Side-chain swaps in a minibinder against a Haloarcula cupin

The starting design is a 78-residue minibinder that rests its third and fourth helices, the loop between them and its C-terminal tail against a cupin from Haloarcula, at a site made of loops and neighbouring strands. All structures and binding outcomes described here are computed predictions rather than experimental measurements.

Target sequence: MSEPLIHRAEDIEYEPVDAADGLEKGVLVGEEQGGGNLAIRRFTLAPGGSVPKHTNEIEHEQYVLSGSYTVGIEGEEYEVEAGDSLHIPAGAVHWYRNEGNEPGAFLCAVPAGDDEIKLQK

Starting binder sequence: DNDKIILRLIEIVERENTIESAVRLARYIKENGISEKVKEEMFKVARKVFRDNQEEEGYFDFLKLLEEAGLFNFSRDI

A model of the two together, with the target as the first chain:
């Protein structure tokens, strides 16, 4: 049985995501915080910020905490706002854009564990 | 000096702004590494390439190469 964890809000370390413009990420609960099967991350997308098209091998489940922004998923665009939930399928091409004047923020839950990303040769 | 070569390749990518030039830079870094001193310049030019070339042939192969070079981890970071 893993150890219980309370990750206090003031202890969460937020870092810029280097691949994106104006995106910050904090790991709320993940492997380093004692989580075994799931990781929960929080992202903030600054006004004018963007995340380029990319894919992930694992699905992402998201909940919008504040603000509004655009999400592209497999060629379709969706406007999202606080209170919305999203499912991004594994392998789906997606991107984000915040053309508004306020930050957008969302939670993102993903599968986690001891699995390593397999590198292509 | 490896930093000077990387900065020179970055200048070429900034000027050409093509997947082909960006792949050459990423491949060099994969084979030779990159120091912390020049990483921010690499990230800046990579973001420019992402913004301007998302519809170009080879874009996703380029992203894969960047992950293999240890510069980004799209699968885990976003």
């Amino acid at each position: 049985m893993s150890e219980p964890l309370i990750h206090r809000a003031e202890d969460i370390e937020y870092e810029p995501v280097d691949a994106a413009d104006g995106l910050e990420k904090g790991v709320l609960v993940g492997e380093e915080q004692g989580g075994g099967n799931l990781a929960i991350r929080r992202f903030t997308l600054a006004p004018g910020g963007s995340v380029p098209k990319h894919t992930n091998e694992i699905e992402h489940e998201q909940y919008v905490l504040s603000g509004s922004y655009t999400v592209g998923i497999e060629g379709e665009e969706y406007e999202v706002e606080a209170g919305d939930s999203l499912h991004i399928p594994a392998g789906a091409v997606h991107w984000y854009r915040n053309e508004g004047n306020e930050p957008g923020a969302f939670l993102c839950a993903v599968p986690a564990g001891d699995d390593e990303i397999k590198l292509q040769k | 000096d490896n930093d000077k070569i990387i900065l020179r390749l970055i200048e070429i990518v900034e000027r050409e702004n093509t997947i082909e030039s960006a792949v050459r830079l990423a491949r060099y870094i994969k084979e030779n590494g990159i120091s912390e001193k020049v990483k921010e310049e690499m990230f800046k030019v990579a973001r420019k390439v992402f913004r301007d070339n998302q519809e170009e042939e080879g874009y996703f192969d380029f992203l894969k190469l960047l992950e293999e070079a240890g510069l980004f981890n799209f699968s885990r970071d976003i």

On the binder's third helix, Phe43, Arg47, Phe50 and Arg51 meet the target loop from Asp18 to Asp21, with both arginines forming salt bridges to Asp21. Binder Gln54, Glu55, Tyr59 and Phe60 gather around target Lys53, while binder Phe60, Leu63, Phe74 and Ile78 lie against target His54. Each mutant is made from, and compared with, the best design so far, called the incumbent.

The predicted effect of Phe72→His with Arg76→Gln on binding is negative. His72 keeps the contact with target Ala19 but loses Asp18, and Gln76 gives up the backbone hydrogen bonds to target Lys25 and Arg41. Binder Asp77 gains a salt bridge to target Lys25, but binder Arg51 and Ile78 lose their bonds to target Asp21 and Arg41, respectively. The losses plausibly outweigh the gain, and the starting design remains the incumbent.

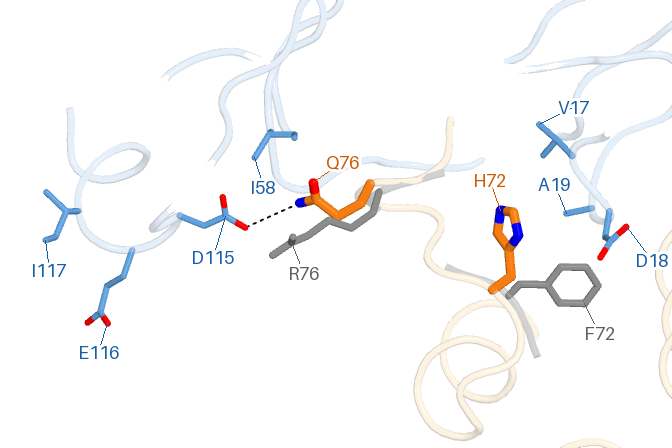
Arg76→Gln and Phe72→His near target Asp18, Ala19 and Ile58, with old side chains in gray, new ones in orange and target residues in blue. Here and below, any dashes link polar atoms that lie close in one sampled model; some don't hold up in repeat predictions, and the text doesn't count them.

The Lys64→Arg mutant is predicted to bind about as well as the incumbent. Neither side chain makes lasting contact with the target from this position on the fourth helix, and the positive charge is conserved, which probably explains the indifference. The swap is not retained.

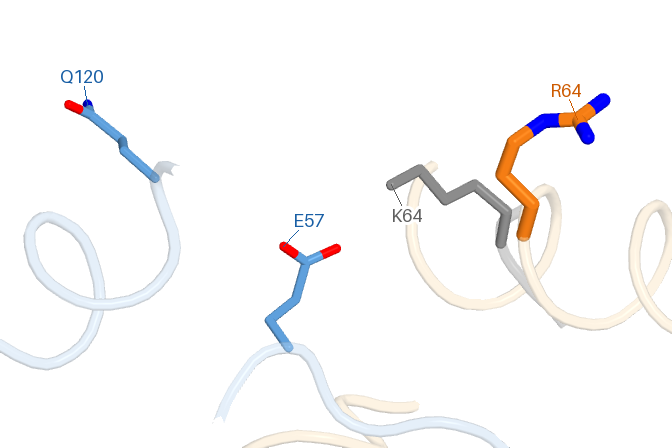
Lys64→Arg, shown with target Glu57 and Gln120.

If Arg47→Gly, Phe60→Val and Lys64→Gln are made together, predicted binding falls sharply. The mutant cannot be placed reliably on the target, so any explanation rests on the old contacts. Glycine cannot supply the arginine's bonds to target Asp21 and the Asp18 backbone, and valine offers less surface than the ring that lay against target Lys53, His54 and Val93. Either loss could matter.

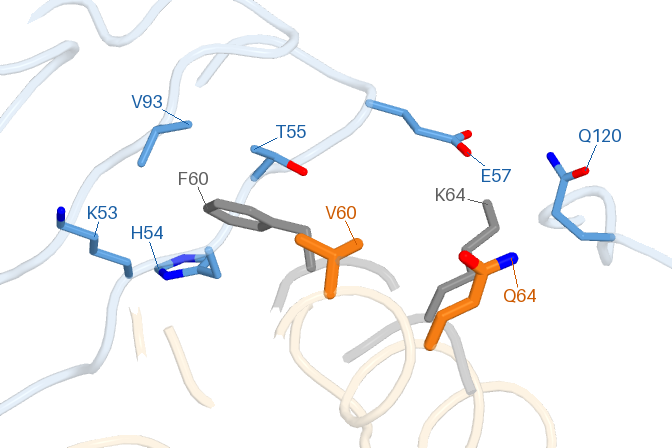
Phe60→Val and Lys64→Gln, laid onto the earlier design's pose, with target Lys53, His54, Glu57 and Val93.

The mutant carrying Gln54→Glu and Phe60→Tyr is expected to bind far less avidly than the incumbent. Glu54 loses the glutamine's packing against target Pro52 and Lys53 and its hydrogen bond to the Lys53 backbone, while Tyr60 no longer touches target Val93. Binder Phe50 and Glu55 also disengage, despite new packing along target Asp18 to Ala20. This suggests a loosened hold around target Lys53, for which either swap could be responsible.

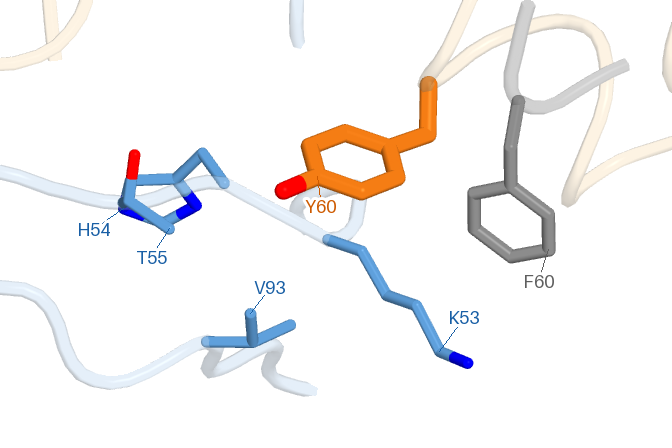
Phe60→Tyr, with the old binder laid onto the new pose, beside target Lys53, His54 and Val93.

The computed effect of Lys64→Glu with Ser75→Asp on binding is positive. In the tail, Ser75 only grazes the target, whereas Asp75 hydrogen-bonds to target Asn56 and the backbone of Glu57, and packs against both and Lys121. These gains appear to outweigh the nearby negative charge of Glu57 and a lost bond from binder Arg76 to target Arg41. Glu64 makes no steady contact, but its contribution cannot be separated. Both swaps pass into the new incumbent.

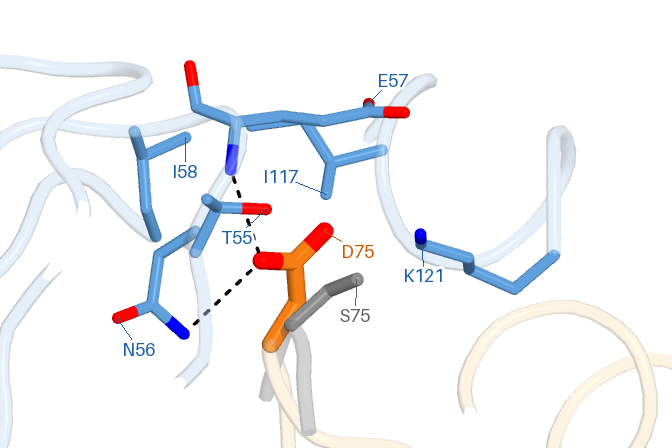
Ser75→Asp among target Asn56, Glu57, Ile58 and Lys121.

The Phe62→Tyr mutant is predicted to bind the target better. The swap adds a hydroxyl on the fourth helix, but neither ring has a persistent contact with the target, so the contacts do not explain the gain. Tyr62 is carried forward.

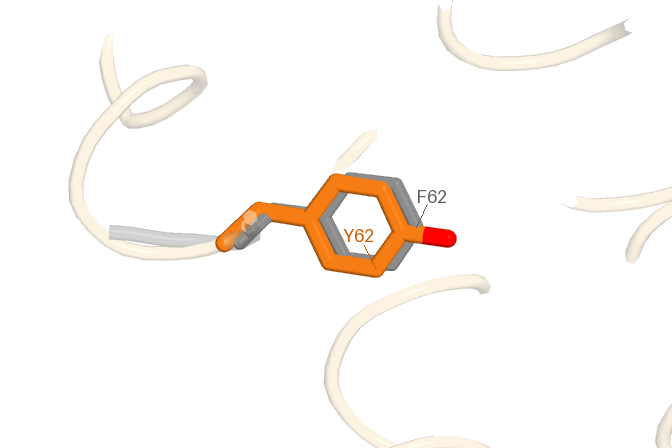
Phe62→Tyr, with no target residue near enough to be drawn.

When Gln54→Ala, Leu63→Ile and Ile78→Leu are combined, modelled binding goes up. Ala54 still lies against target Lys53 and now hydrogen-bonds to it through its own backbone, while Ile63 loses the leucine's contact with target His54. Leu78 keeps the packing against target Val17, Val51 and His54, and its backbone bonds to target His60 as well as Arg41. The loop or the tail may fit better, though no single swap can be credited. All three join the incumbent.

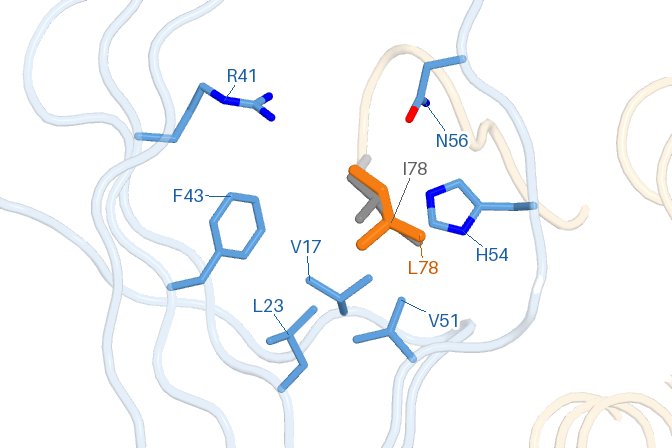
Ile78→Leu among target Val17, Arg41, Val51 and His54.

The mutant with Ala54→Gln, Asp77→Gln and Leu78→Ile is expected to bind much less avidly than the incumbent. Gln54 hydrogen-bonds to the backbone of target Lys53, Gln77 gains a backbone bond to target Lys25, and Ile78 keeps the leucine's partners, including target His60. The contacts therefore do not account for the drop. Two swaps undo part of the preceding improvement, but the loss of charge at binder position 77 may also matter.

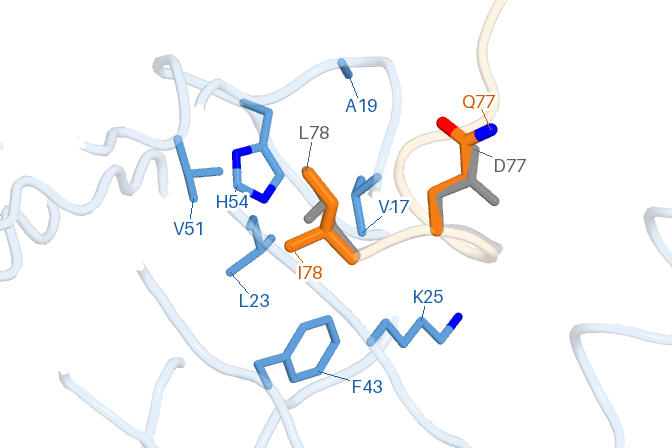
Leu78→Ile and Asp77→Gln, with target Val17, Lys25, Val51 and His54.

The predicted effect of Glu55→Arg on binding is neutral. The glutamate, in the loop between the helices, forms a salt bridge with target Lys53, which the arginine merely brushes. That even a charge reversal is tolerated suggests the bridge contributes little, as is common for ion pairs exposed to water. The incumbent keeps Glu55.

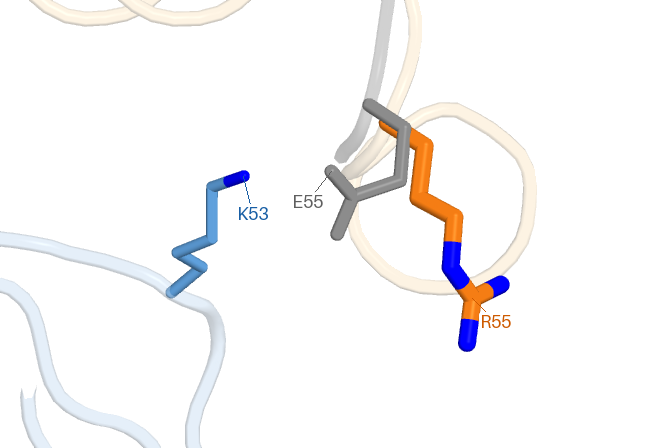
Glu55→Arg beside target Lys53.

The mutant combining Phe43→His, Tyr59→Gln and Phe74→Gln is predicted to bind far worse, and no dependable bound arrangement emerges. In the incumbent, these binder rings cover target Asp18, Lys53, and Ala19 with His54, respectively, and Tyr59 also hydrogen-bonds to the Lys53 backbone. Smaller, more polar replacements probably weaken several parts of the interface at once.

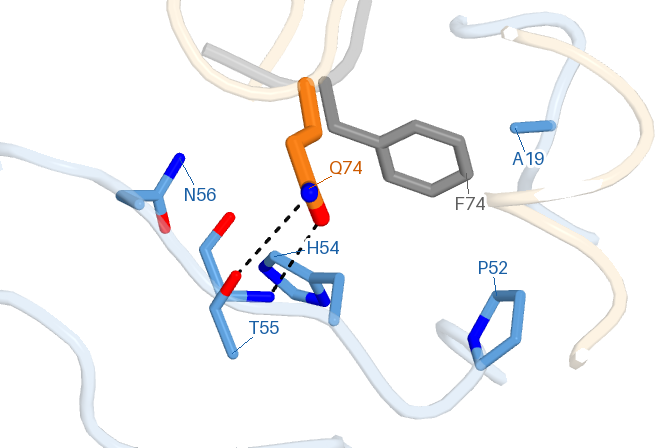
Phe74→Gln, with target Ala19, His54 and Asn56.

If Phe74→Tyr is made alone, computed binding goes down. The backbone hydrogen bond to target Asn56 survives, but the ring no longer rests on target Ala19 and His54. Elsewhere, binder Ile63 gains contact with target His54, and binder Ala54 loses its packing against target Lys53. The site seems to suit a nonpolar ring and to accommodate the added hydroxyl poorly.

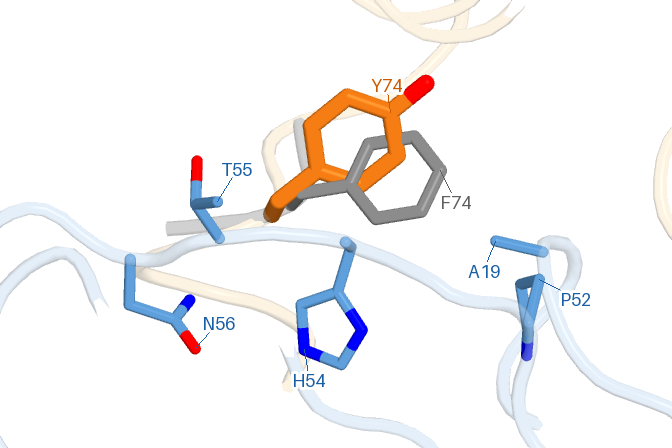
Phe74→Tyr near target Ala19, Pro52, His54 and Asn56.

The Arg47→Tyr and Glu55→Phe mutant is expected to bind far less avidly than the incumbent, and its position on the target is uncertain. Arg47 normally runs along target Ala19 to Asp21, bonding to the Asp18 backbone and pairing with Asp21, and a neutral ring cannot reproduce that pairing. Since binder position 55 has tolerated losing its salt bridge, Arg47 is the likelier loss, although phenylalanine at 55 is untested alone.

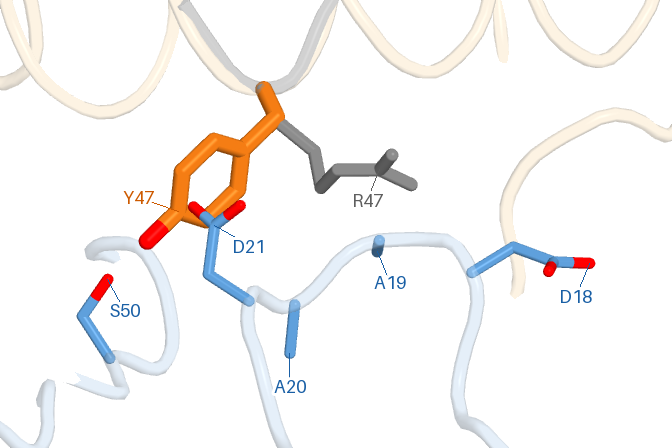
Arg47→Tyr, laid onto the earlier design's pose, along target Asp18, Ala19, Ala20 and Asp21.

The modelled effect of Phe50→Met, Arg51→Trp and Phe74→Asp on binding is strongly negative, with no trustworthy complex to inspect. The swaps remove the ring against target Ala19 and Pro52, abolish a salt bridge to target Asp21, and put a charge where a nonpolar ring met target Ala19 and His54. Each is a plausible cost.

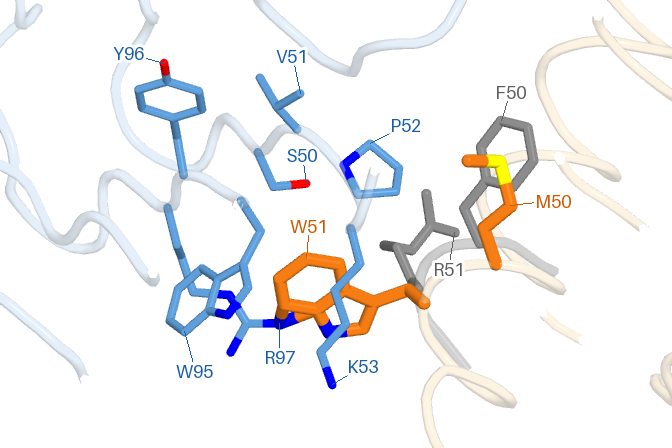
Arg51→Trp and Phe50→Met, with target Ser50, Val51, Pro52 and Lys53.

The Phe60→His and Leu78→Gly mutant is predicted to bind much worse, and it has no well-defined placement. Glycine removes the side chain that sat among target Val17, Val51 and His54 and may make the tail more flexible. Histidine is smaller and more polar than the ring that covered target Lys53, His54 and Val93. The pair probably strips away hydrophobic packing around target His54.

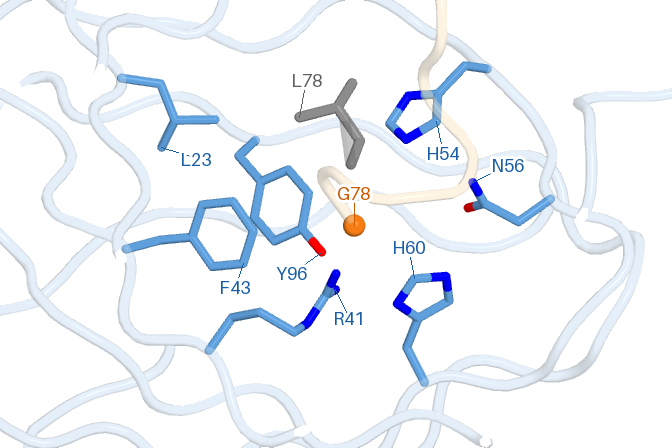
Leu78→Gly, with target Leu23, Arg41, His54 and His60.

With Arg47→Gln, Glu55→Arg and Phe74→Tyr made together, predicted binding drops steeply, and the bound geometry is unresolved. Singly, Glu55→Arg is neutral and Phe74→Tyr is harmful to a lesser degree. The additional damage may come from glutamine's inability to form a salt bridge with target Asp21, though the swaps could also compound one another.

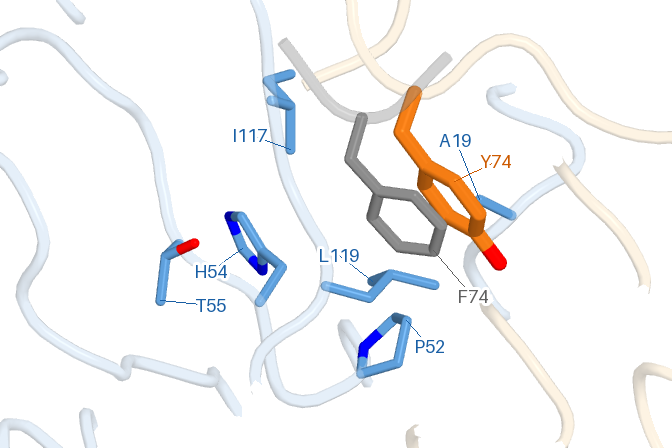
Phe74→Tyr, with target Ala19, Pro52, His54 and Thr55.

The Phe74→His mutant is expected to bind far less avidly than the incumbent. This swap alone leaves the binder without a reliable placement. Histidine keeps a flat ring but is smaller and more polar, so, together with the tyrosine result, it suggests that the patch at target Ala19 and His54 needs a hydrophobic partner and that aromaticity is insufficient.

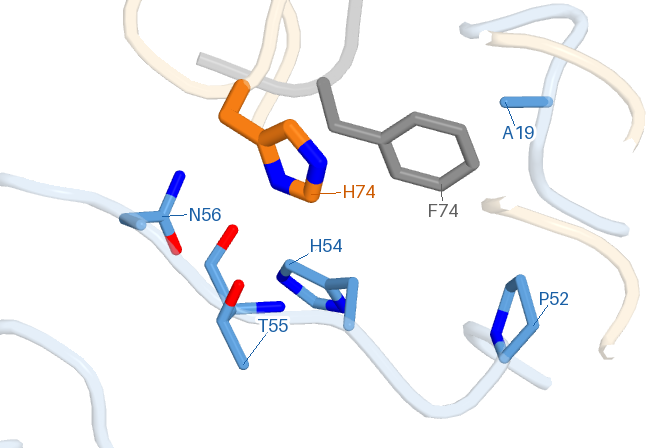
Phe74→His, with target Ala19, Pro52, His54 and Asn56.

The computed effect of Phe43→Lys, Asp75→Ser and Leu78→Ile on binding is strongly negative. Binder Lys43 trades packing on target Asp18 for a salt bridge, while binder Arg47 loses its packing along target Ala19 and Ala20. Ser75 bonds to target Asn56 through its backbone but loses Glu57, and Ile78 lacks the bond to target His60. The new ion pair apparently fails to repay these scattered losses.

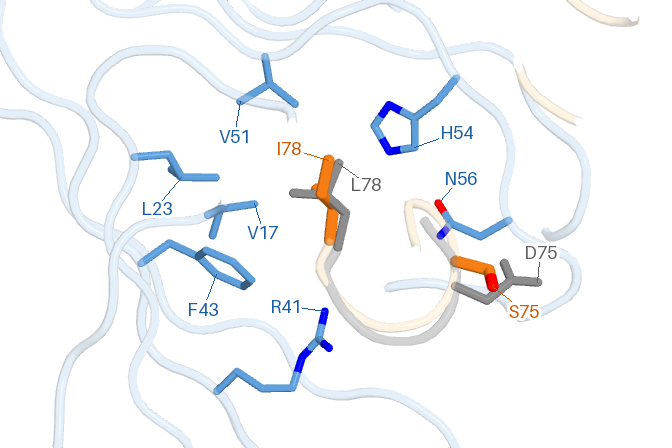
Leu78→Ile and Asp75→Ser, with target Val17, Arg41, His54 and Asn56.

The best design overall is therefore the incumbent carrying Gln54→Ala, Phe62→Tyr, Leu63→Ile, Lys64→Glu, Ser75→Asp and Ile78→Leu. It is predicted to bind far better than the starting design, and its interface is modelled with confidence.

Final binder sequence: DNDKIILRLIEIVERENTIESAVRLARYIKENGISEKVKEEMFKVARKVFRDNAEEEGYFDYIELLEEAGLFNFDRDL

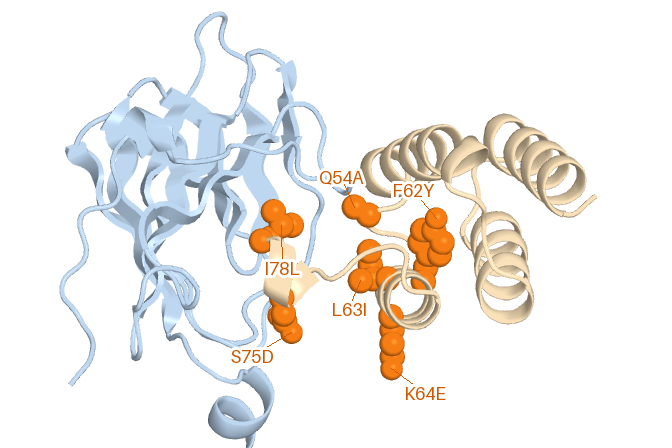
The whole final complex, with the target in pale blue, the binder in pale orange and side chains that differ from the start as orange spheres.

Against this target, the predictions favor a binder that meets the acidic Asp18 to Asp21 loop with arginines and covers Ala19 and Pro52 to His54 with nonpolar surface. The clearest requirement is binder Phe74, where both tyrosine and histidine are unfavorable on their own. Binder Arg47 and Arg51, and the rings of Phe43, Phe50, Tyr59, Phe60 and Phe72, also appear worth keeping, although that evidence comes from combined swaps.

In the binder's tail, the favored designs have aspartate at 75 to hydrogen-bond with target Asn56 and Glu57, and leucine at 78 against target Val17, Val51 and His54. These arrive alongside binder Ala54, Ile63 and Glu64, so their separate worth is unknown, whereas Tyr62 helps by itself without a steady target contact. Binder positions 55 and 64 tolerate the changes in charge seen in Glu55→Arg and Lys64→Glu. The predictions argue against making the interface rings smaller or more polar, removing the arginines that face target Asp21, truncating the terminal leucine, or counting on a new salt bridge to replace lost packing.